The site on tail completion protein gp17, from an unclassified Massilia, poses a mixed chemical problem. Small nonpolar side chains on a helix lie near a strand and loop that run from hydrophobic residues into acidic ones, so a binder must cover greasy surface while accommodating charge beside it.

Target sequence: MSVHVSVQAAVGALASGRVFPLVADEDTVVPYVVFQVVGGDPMSFISGDRPGKQERRVQFSVWAKTTLEAHAIAAQIETALCATAELQTEVLTIAVDAFDEVTKYRGARQDFYLFC

Starting minibinder, 63 residues with two helices: NRMLRAMIRMVERMMDRTMDAIEEAIEEKQRRPTPAVRRRIKELNRTLRALFRTYFALERALQ

Predicted structure:
């Protein structure tokens, strides 16, 4: 839970504030960002209330009218996450092209390790 | 500031439940993409955004 809050604190103003965990509303105008926790340290699921940070793999999907716009926002996300010292961000993948078959929007997808 | 910390923990639990409900609604939408499921996701997203605002307000007060 704290990872979702930490991400919102770091990047929530990007894409005109259209940053959503898990899923965006279908009528959301582009550009917007969706992020999901896609992996993490198994220790976080064993004990529950441990103090301290846990490593989490977080995937960001940026949607926009053009691929260039999507990648520009992905670069802003990377910069903001790396600038947030408490997250100890590790860039895991480069930003890669994505396409939403339903909306026809262009996307950029990138994964990070975050400690939070 | 025990009260503020307790309220923050409560909001975190509400965020957890809300995100779980969103995941369930996404799975339901994949099976049956009805207008009702779409409205539920929209309502849950609205709730989650309000919870984030509340969390940040409480954390600021604890500061």
């Amino acid at each position: 839970m704290s990872v979702h809050v930490s991400v919102q604190a770091a990047v929530g103003a990007l894409a005109s504030g259209r940053v959503f965990p898990l899923v965006a509303d279908e009528d959301t105008v582009v550009p917007y960002v969706v992020f999901q926790v896609v992996g993490g340290d198994p220790m976080s699921f064993i004990s529950g209330d441990r103090p301290g940070k846990q490593e989490r793999r977080v995937q960001f999907s940026v949607w926009a009218k053009t691929t260039l716009e999507a990648h520009a926002i992905a670069a802003q996300i990377e910069t903001a996450l790396c600038a947030t010292a408490e997250l100890q961000t590790e860039v895991l993948t480069i930003a890669v092209d994505a396409f939403d078959e339903v909306t026809k929007y262009r996307g950029a997808r990138q994964d990070f390790y975050l400690f939070c | 500031n025990r009260m503020l910390r307790a309220m923050i923990r409560m909001v975190e639990r509400m965020m957890d439940r809300t995100m779980d409900a969103i995941e369930e609604a996404i799975e339901e939408k994949q099976r049956r993409p009805t207008p009702a499921v779409r409205r539920r996701i929209k309502e849950l997203n609205r709730t989650l955004r309000a919870l984030f605002r509340t969390y940040f307000a409480l954390e600021r007060a604890l500061q």

All structures and binding outcomes here come from computed models of the complex, not from measurement. Each candidate is compared with the parent sequence, the best design so far. Residues belong to the binder unless assigned to the target.

## Candidate 1

The M19->F, I26->A, F52->L variant shows better predicted binding. On helix 1, F19 keeps target H4 and trades target L22 for P21, while A26 still meets target V23. On helix 2, L52 retains target V5 and Q8 but releases target H4 and P21. The new ring may take over surface that the old one vacates, though no mutation is isolated. All three are carried forward.

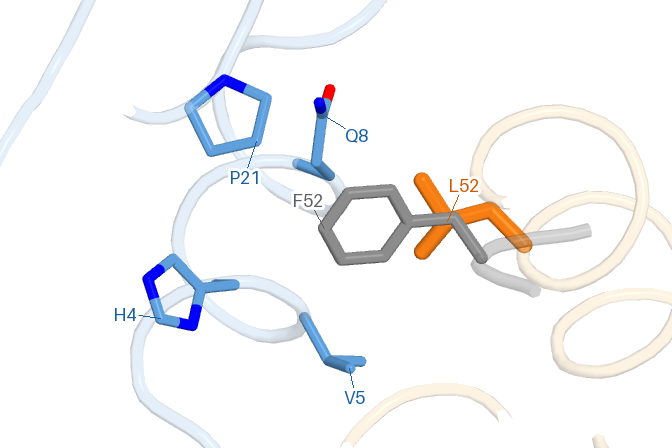
F52->L beside target H4, V5, Q8 and P21, with the old side chain gray, the new one orange and target residues blue. The close-ups each come from a single predicted structure, whose polar contacts are dashed; some don't hold up in repeat predictions, and the text doesn't count them.

## Candidate 2

According to the prediction, I22->T with I41->Y makes the binder much worse at holding the target. The parent's isoleucines rest against target L22 and V23, respectively, whereas the variant cannot be placed reliably. Added polarity or bulk may suit this hydrophobic stretch poorly. Neither mutation is kept.

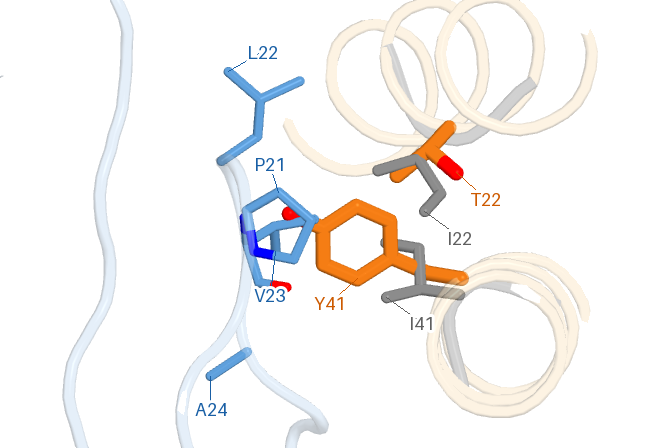
I41->Y and I22->T, overlaid on the parent's pose, with target P21 to A24.

## Candidate 3

When L52->V and F56->G enter the binder, predicted affinity falls. V52 reaches target Q8 but no longer target V5, and G56 gives up target V5 and A9. Shrinking both side chains probably uncovers the target helix, and glycine may also loosen helix 2. The parent sequence stands.

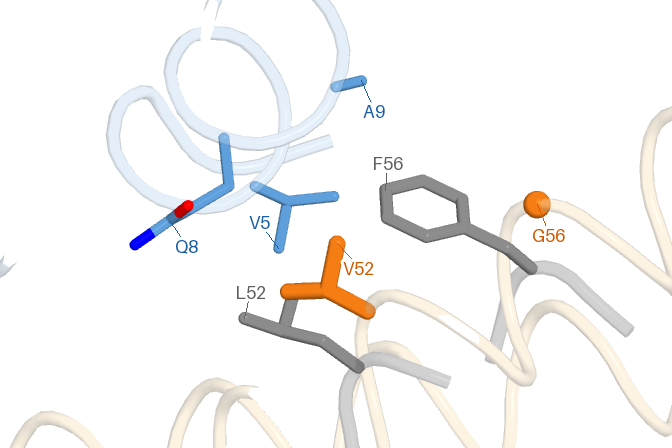
L52->V and F56->G with target V5, Q8 and A9.

## Candidate 4

The E12->Q, D16->E, F19->L variant shows essentially unchanged predicted binding. Q12 settles against target M1, E16 loses a marginal contact with target S2, and L19 covers target H4 and P21 as phenylalanine does. An aliphatic group thus appears tolerable at position 19 in this combination, which is not adopted.

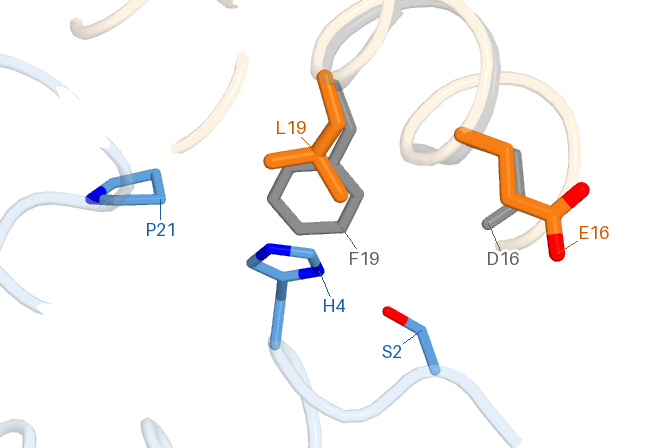
F19->L and D16->E with target S2, H4 and P21.

## Candidate 5

In the model, I22->T, I41->M and L52->H leave the binder far less able to hold the target. No dependable pose emerges. The replaced side chains cover target L22, V23, V5 and Q8, a largely nonpolar surface that threonine and histidine may match poorly. The parent is retained.

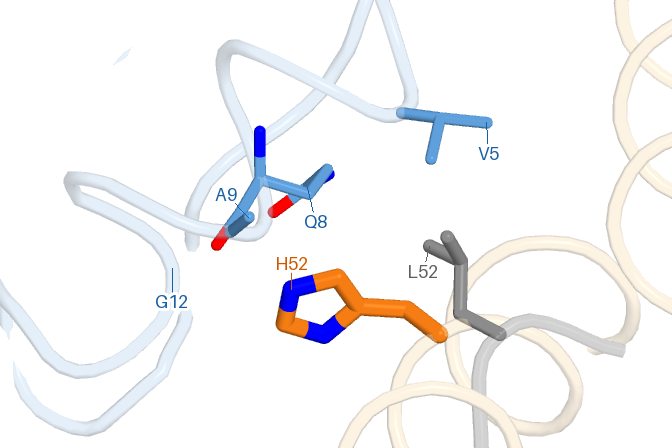
L52->H with target V5, Q8, A9 and G12.

## Candidate 6

With M15->H in the binder, computed affinity rises. Methionine lies against target V5, whereas histidine contacts target M1 and H4 and hydrogen-bonds to the latter. D16 also gains a hydrogen bond to the target M1 backbone, although I22 leaves target L22. The imidazole plausibly helps by combining packing with a directional polar bond. This variant becomes the parent sequence.

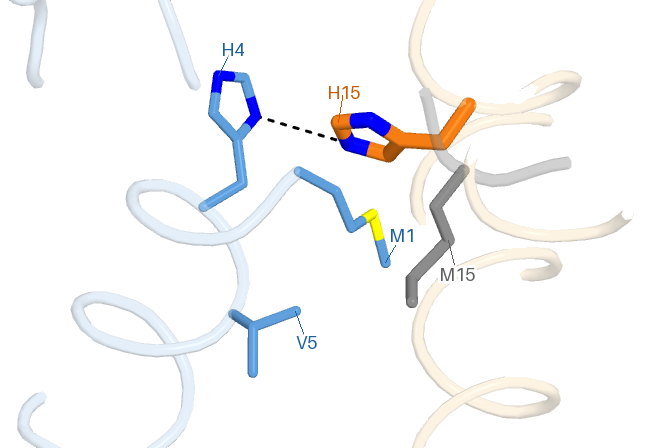
M15->H with target M1, H4 and V5.

## Candidate 7

The D16->E, K42->R variant shows poorer predicted binding. E16 loses the backbone hydrogen bond to target M1, and H15 shifts its packing from target M1 and H4 to V5. On helix 2, R42 stays against target D25 but lacks lysine's salt bridge to target D27. These effects cannot be separated, and the pair is discarded.

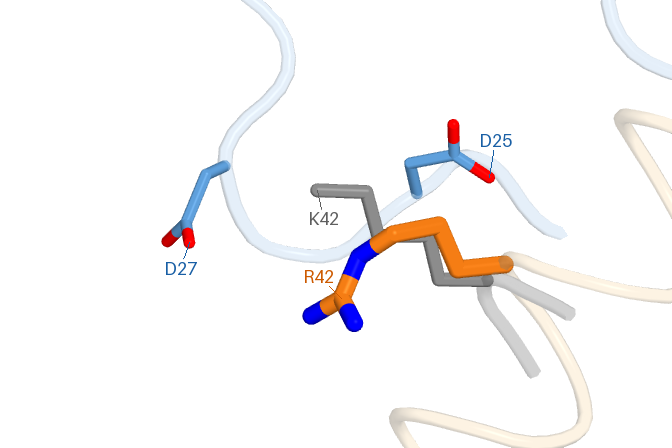
K42->R with target D25 and D27.

## Candidate 8

E12->K, Y55->P and F56->L are predicted to make the binder much worse at holding the target. The original residues cover target M1, V5 and A9; the variant has no trustworthy placement. Proline, which lacks a backbone NH, may distort helix 2, but the other mutations could contribute. None is adopted here.

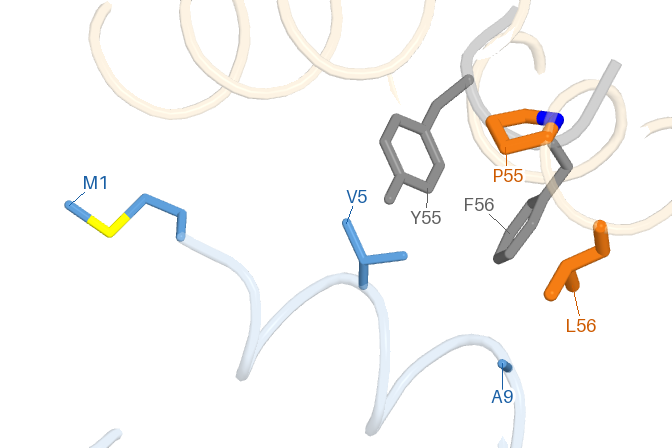
F56->L and Y55->P with target M1, V5 and A9.

## Candidate 9

When F56->L is introduced alone, modelled affinity falls sharply. Phenylalanine spans target V5 and A9, while leucine only grazes the latter. L52 moves from target V5 to A9, and H15 leaves target M1 while gaining target V5 and Q8. Reduced coverage of the target helix may be costly in this background. The parent stands.

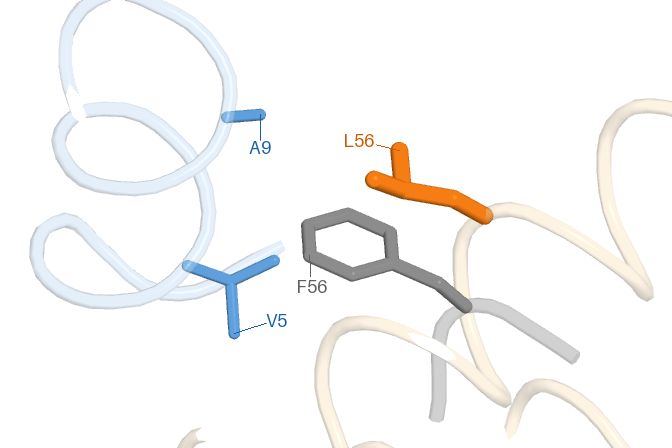
F56->L with target V5 and A9.

## Candidate 10

The F19->Q, F56->L variant shows much poorer predicted binding. Polar Q19 scarcely reaches target H4, P21 and L22, all covered by the parent's ring, and L56 merely brushes target V5. Since F56->L alone is already costly, the share due to glutamine is uncertain. The variant is set aside.

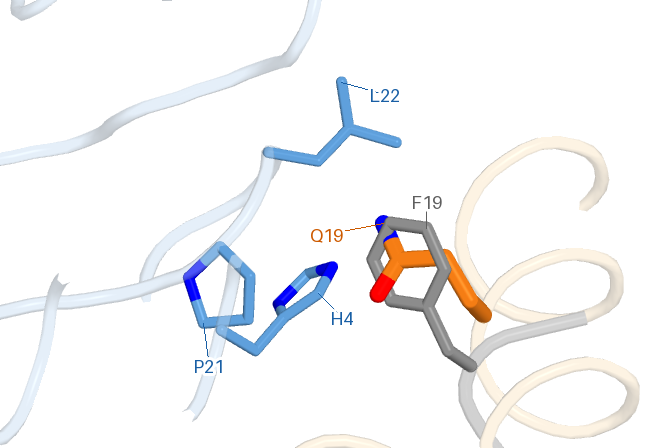
F19->Q with target H4, P21 and L22.

## Candidate 11

According to the prediction, E23->I with K29->R greatly weakens the binder's hold. On helix 1, I23 retains little of glutamate's contact with target L22. R29 loses the salt bridge to target E26 and only skims target V23 and A24, so preserving charge does not preserve the pairing. Neither mutation is kept.

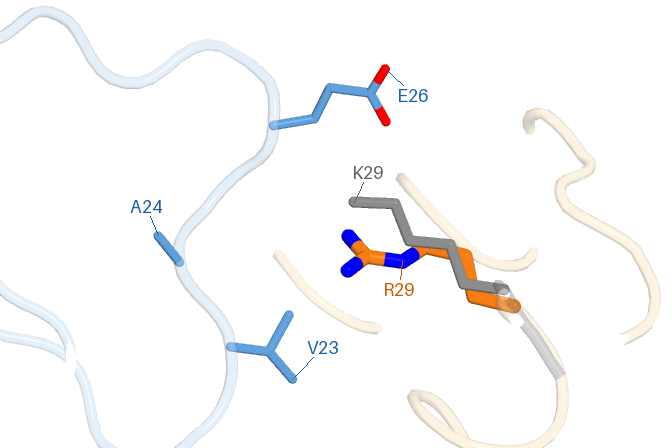
K29->R with target V23, A24 and E26.

## Candidate 12

With E23->L alone, expected affinity drops steeply. Leucine still lies against target L22, and L48 gains target H4, so the contacts do not explain the loss. Glutamate's charge or solvation may matter at this position, and E23 stays.

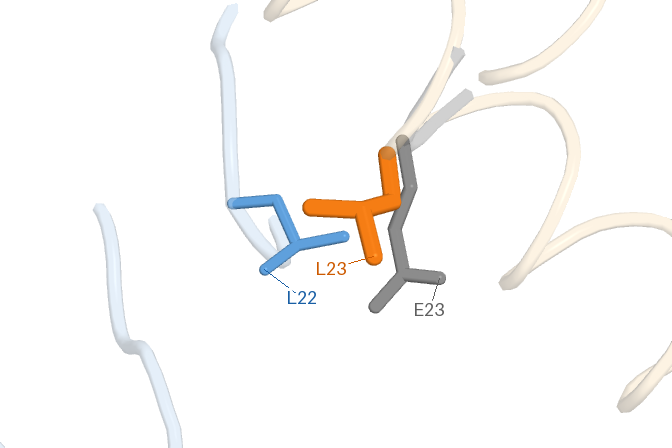
E23->L with target L22.

## Candidate 13

The I41->L, K42->P variant shows far poorer computed binding. L41 maintains contact with target V23, but P42 touches only target D25 and forfeits the salt bridge to target D27. Proline probably strains helix 2 as well as removing a charge beside the acidic loop. The parent is unchanged.

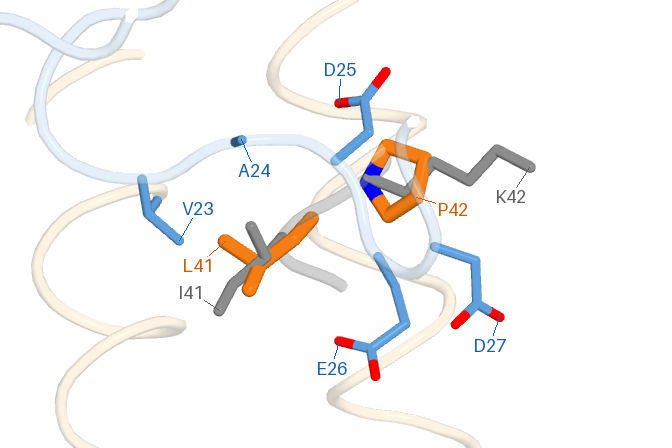
K42->P and I41->L with target V23 to D27.

## Candidate 14

In the model, T54->I makes the binder worse at holding the target. Neither side chain makes a stable target contact from this helix 2 position. Elsewhere, H15 and D16 lose target M1, while R49 gains a salt bridge to target D25. The effect is presumably indirect, and T54 is retained.

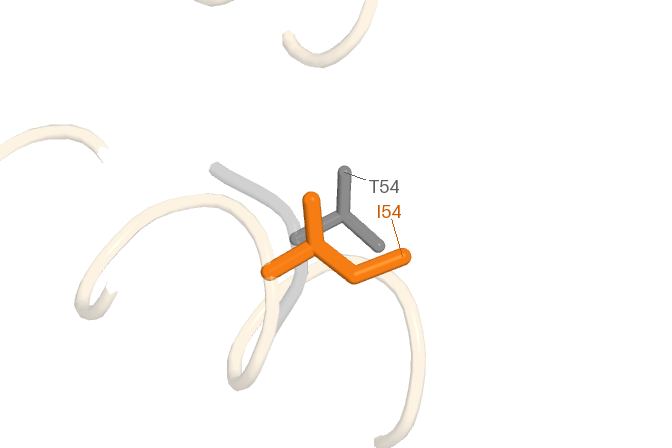
T54->I, with no target residue close enough to draw.

## Candidate 15

When H15->I and L52->Q are combined, predicted affinity falls markedly. I15 rests on target V5 and cannot reproduce the hydrogen bond to target H4. Q52 keeps target Q8 but leaves target V5, and both E12 and D16 release target M1. Either switch in polarity could be responsible, and both are dropped.

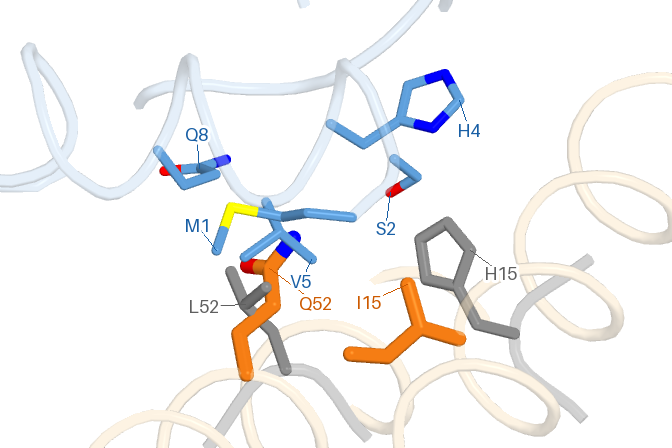
L52->Q and H15->I with target M1, S2, H4, V5 and Q8.

## Candidate 16

The F19->P variant shows much poorer predicted binding. No reliable complex is obtained. Proline removes the ring covering target H4, P21 and L22 and probably disrupts helix 1 in the middle of the interface. F19 remains.

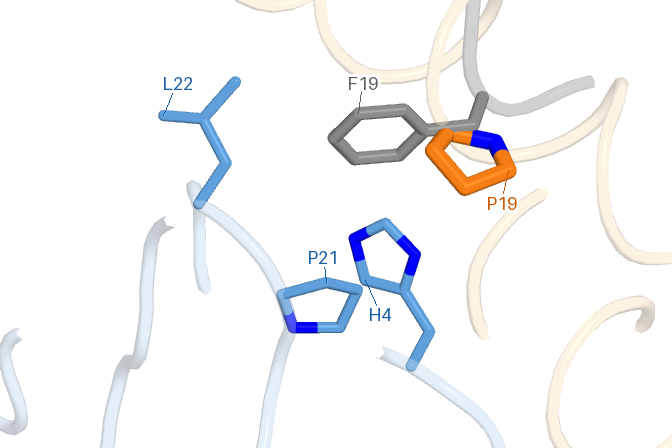
F19->P with target H4, P21 and L22.

## Candidate 17

N1->M, D16->E and K42->R are predicted to weaken the binder's hold greatly. The binder's first residue has no stable target contact before or after, and E16 loses the bond to the target M1 backbone. Here R42 preserves the salt bridge to target D27, though not the packing against it, so a broken bridge cannot explain both arginine variants. The parent stands.

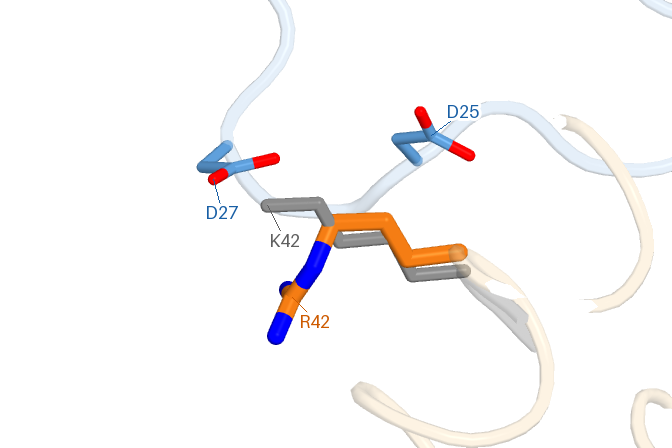
K42->R with target D25 and D27.

## Candidate 18

With R38->Y, I41->N and L52->I in helix 2, computed affinity falls sharply. The pose becomes uncertain. Tyrosine cannot replace arginine's salt bridge to target E26, asparagine is a polar partner for target V23, and isoleucine alters the shape facing target V5 and Q8. Any of these may contribute, and none is kept.

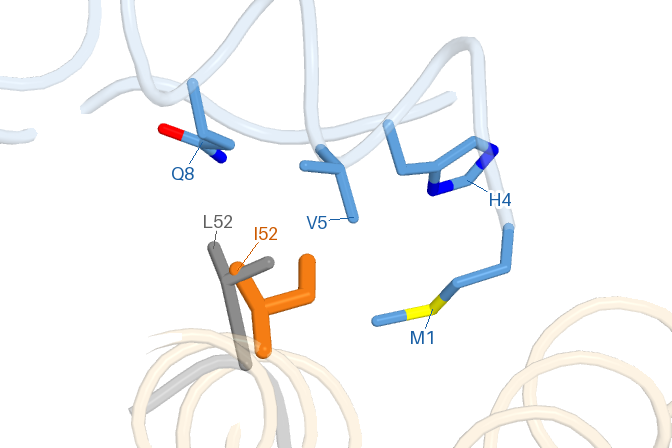
L52->I, overlaid on the parent's pose, with target M1, H4, V5 and Q8.

## Candidate 19

The D16->E, F56->L variant shows better predicted binding. E16 exchanges the hydrogen bond to target M1 for a glancing contact with target S2. L56 and L52 both sit against target A9 and leave target V5, which H15 now covers while hydrogen-bonding to target Q8.

Only D16->E distinguishes this variant from candidate 9, so glutamate appears to make L56 favorable. Apart from firmer contact between L56 and target A9, the rearrangements are similar and do little to explain the reversal. Both mutations are carried forward.

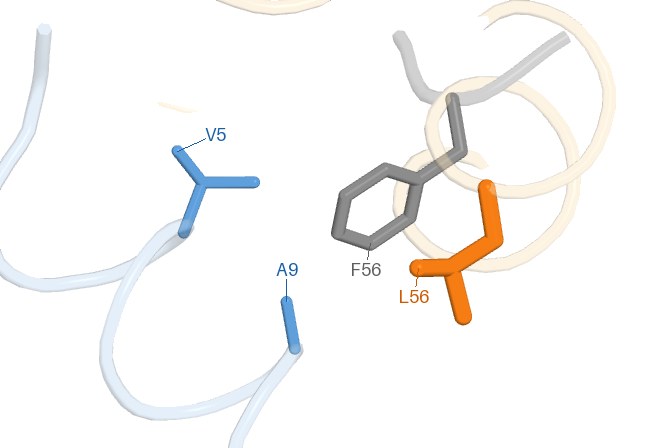
F56->L with target V5 and A9.

## The resulting design

Candidate 19 is the best overall, with far better predicted binding than the start and a confidently modelled interface. It carries M15->H, D16->E, M19->F, I26->A, F52->L and F56->L.

Final sequence: NRMLRAMIRMVERMHERTFDAIEEAAEEKQRRPTPAVRRRIKELNRTLRALLRTYLALERALQ

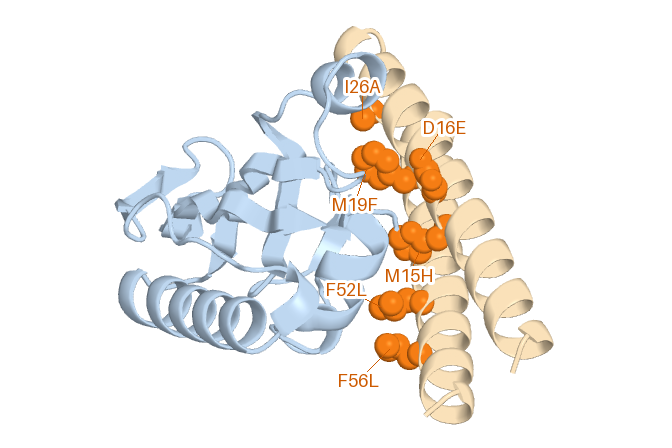
The final complex, with the target pale blue, the binder pale orange and side chains that differ from the start as orange spheres.

Against the target helix, the predictions favor a histidine at position 15 that both packs and hydrogen-bonds, together with substantial hydrophobic side chains at 52, 55 and 56. Leucine at 56 is favored only alongside E16. Over target P21, L22 and V23, they favor nonpolar cover from F19, A26, I41 and L48, yet prefer glutamate to leucine at 23. At the acidic loop, the favored design pairs R38 with target E26 and K42 with target D27, while N45 hydrogen-bonds to target D25 and the target V23 backbone.

The predictions disfavor variants with proline in the interface helices. They also disfavor polar replacements at 19, 22, 41 or 52, glycine at 56 and arginine at 42, although that evidence comes from combined mutations.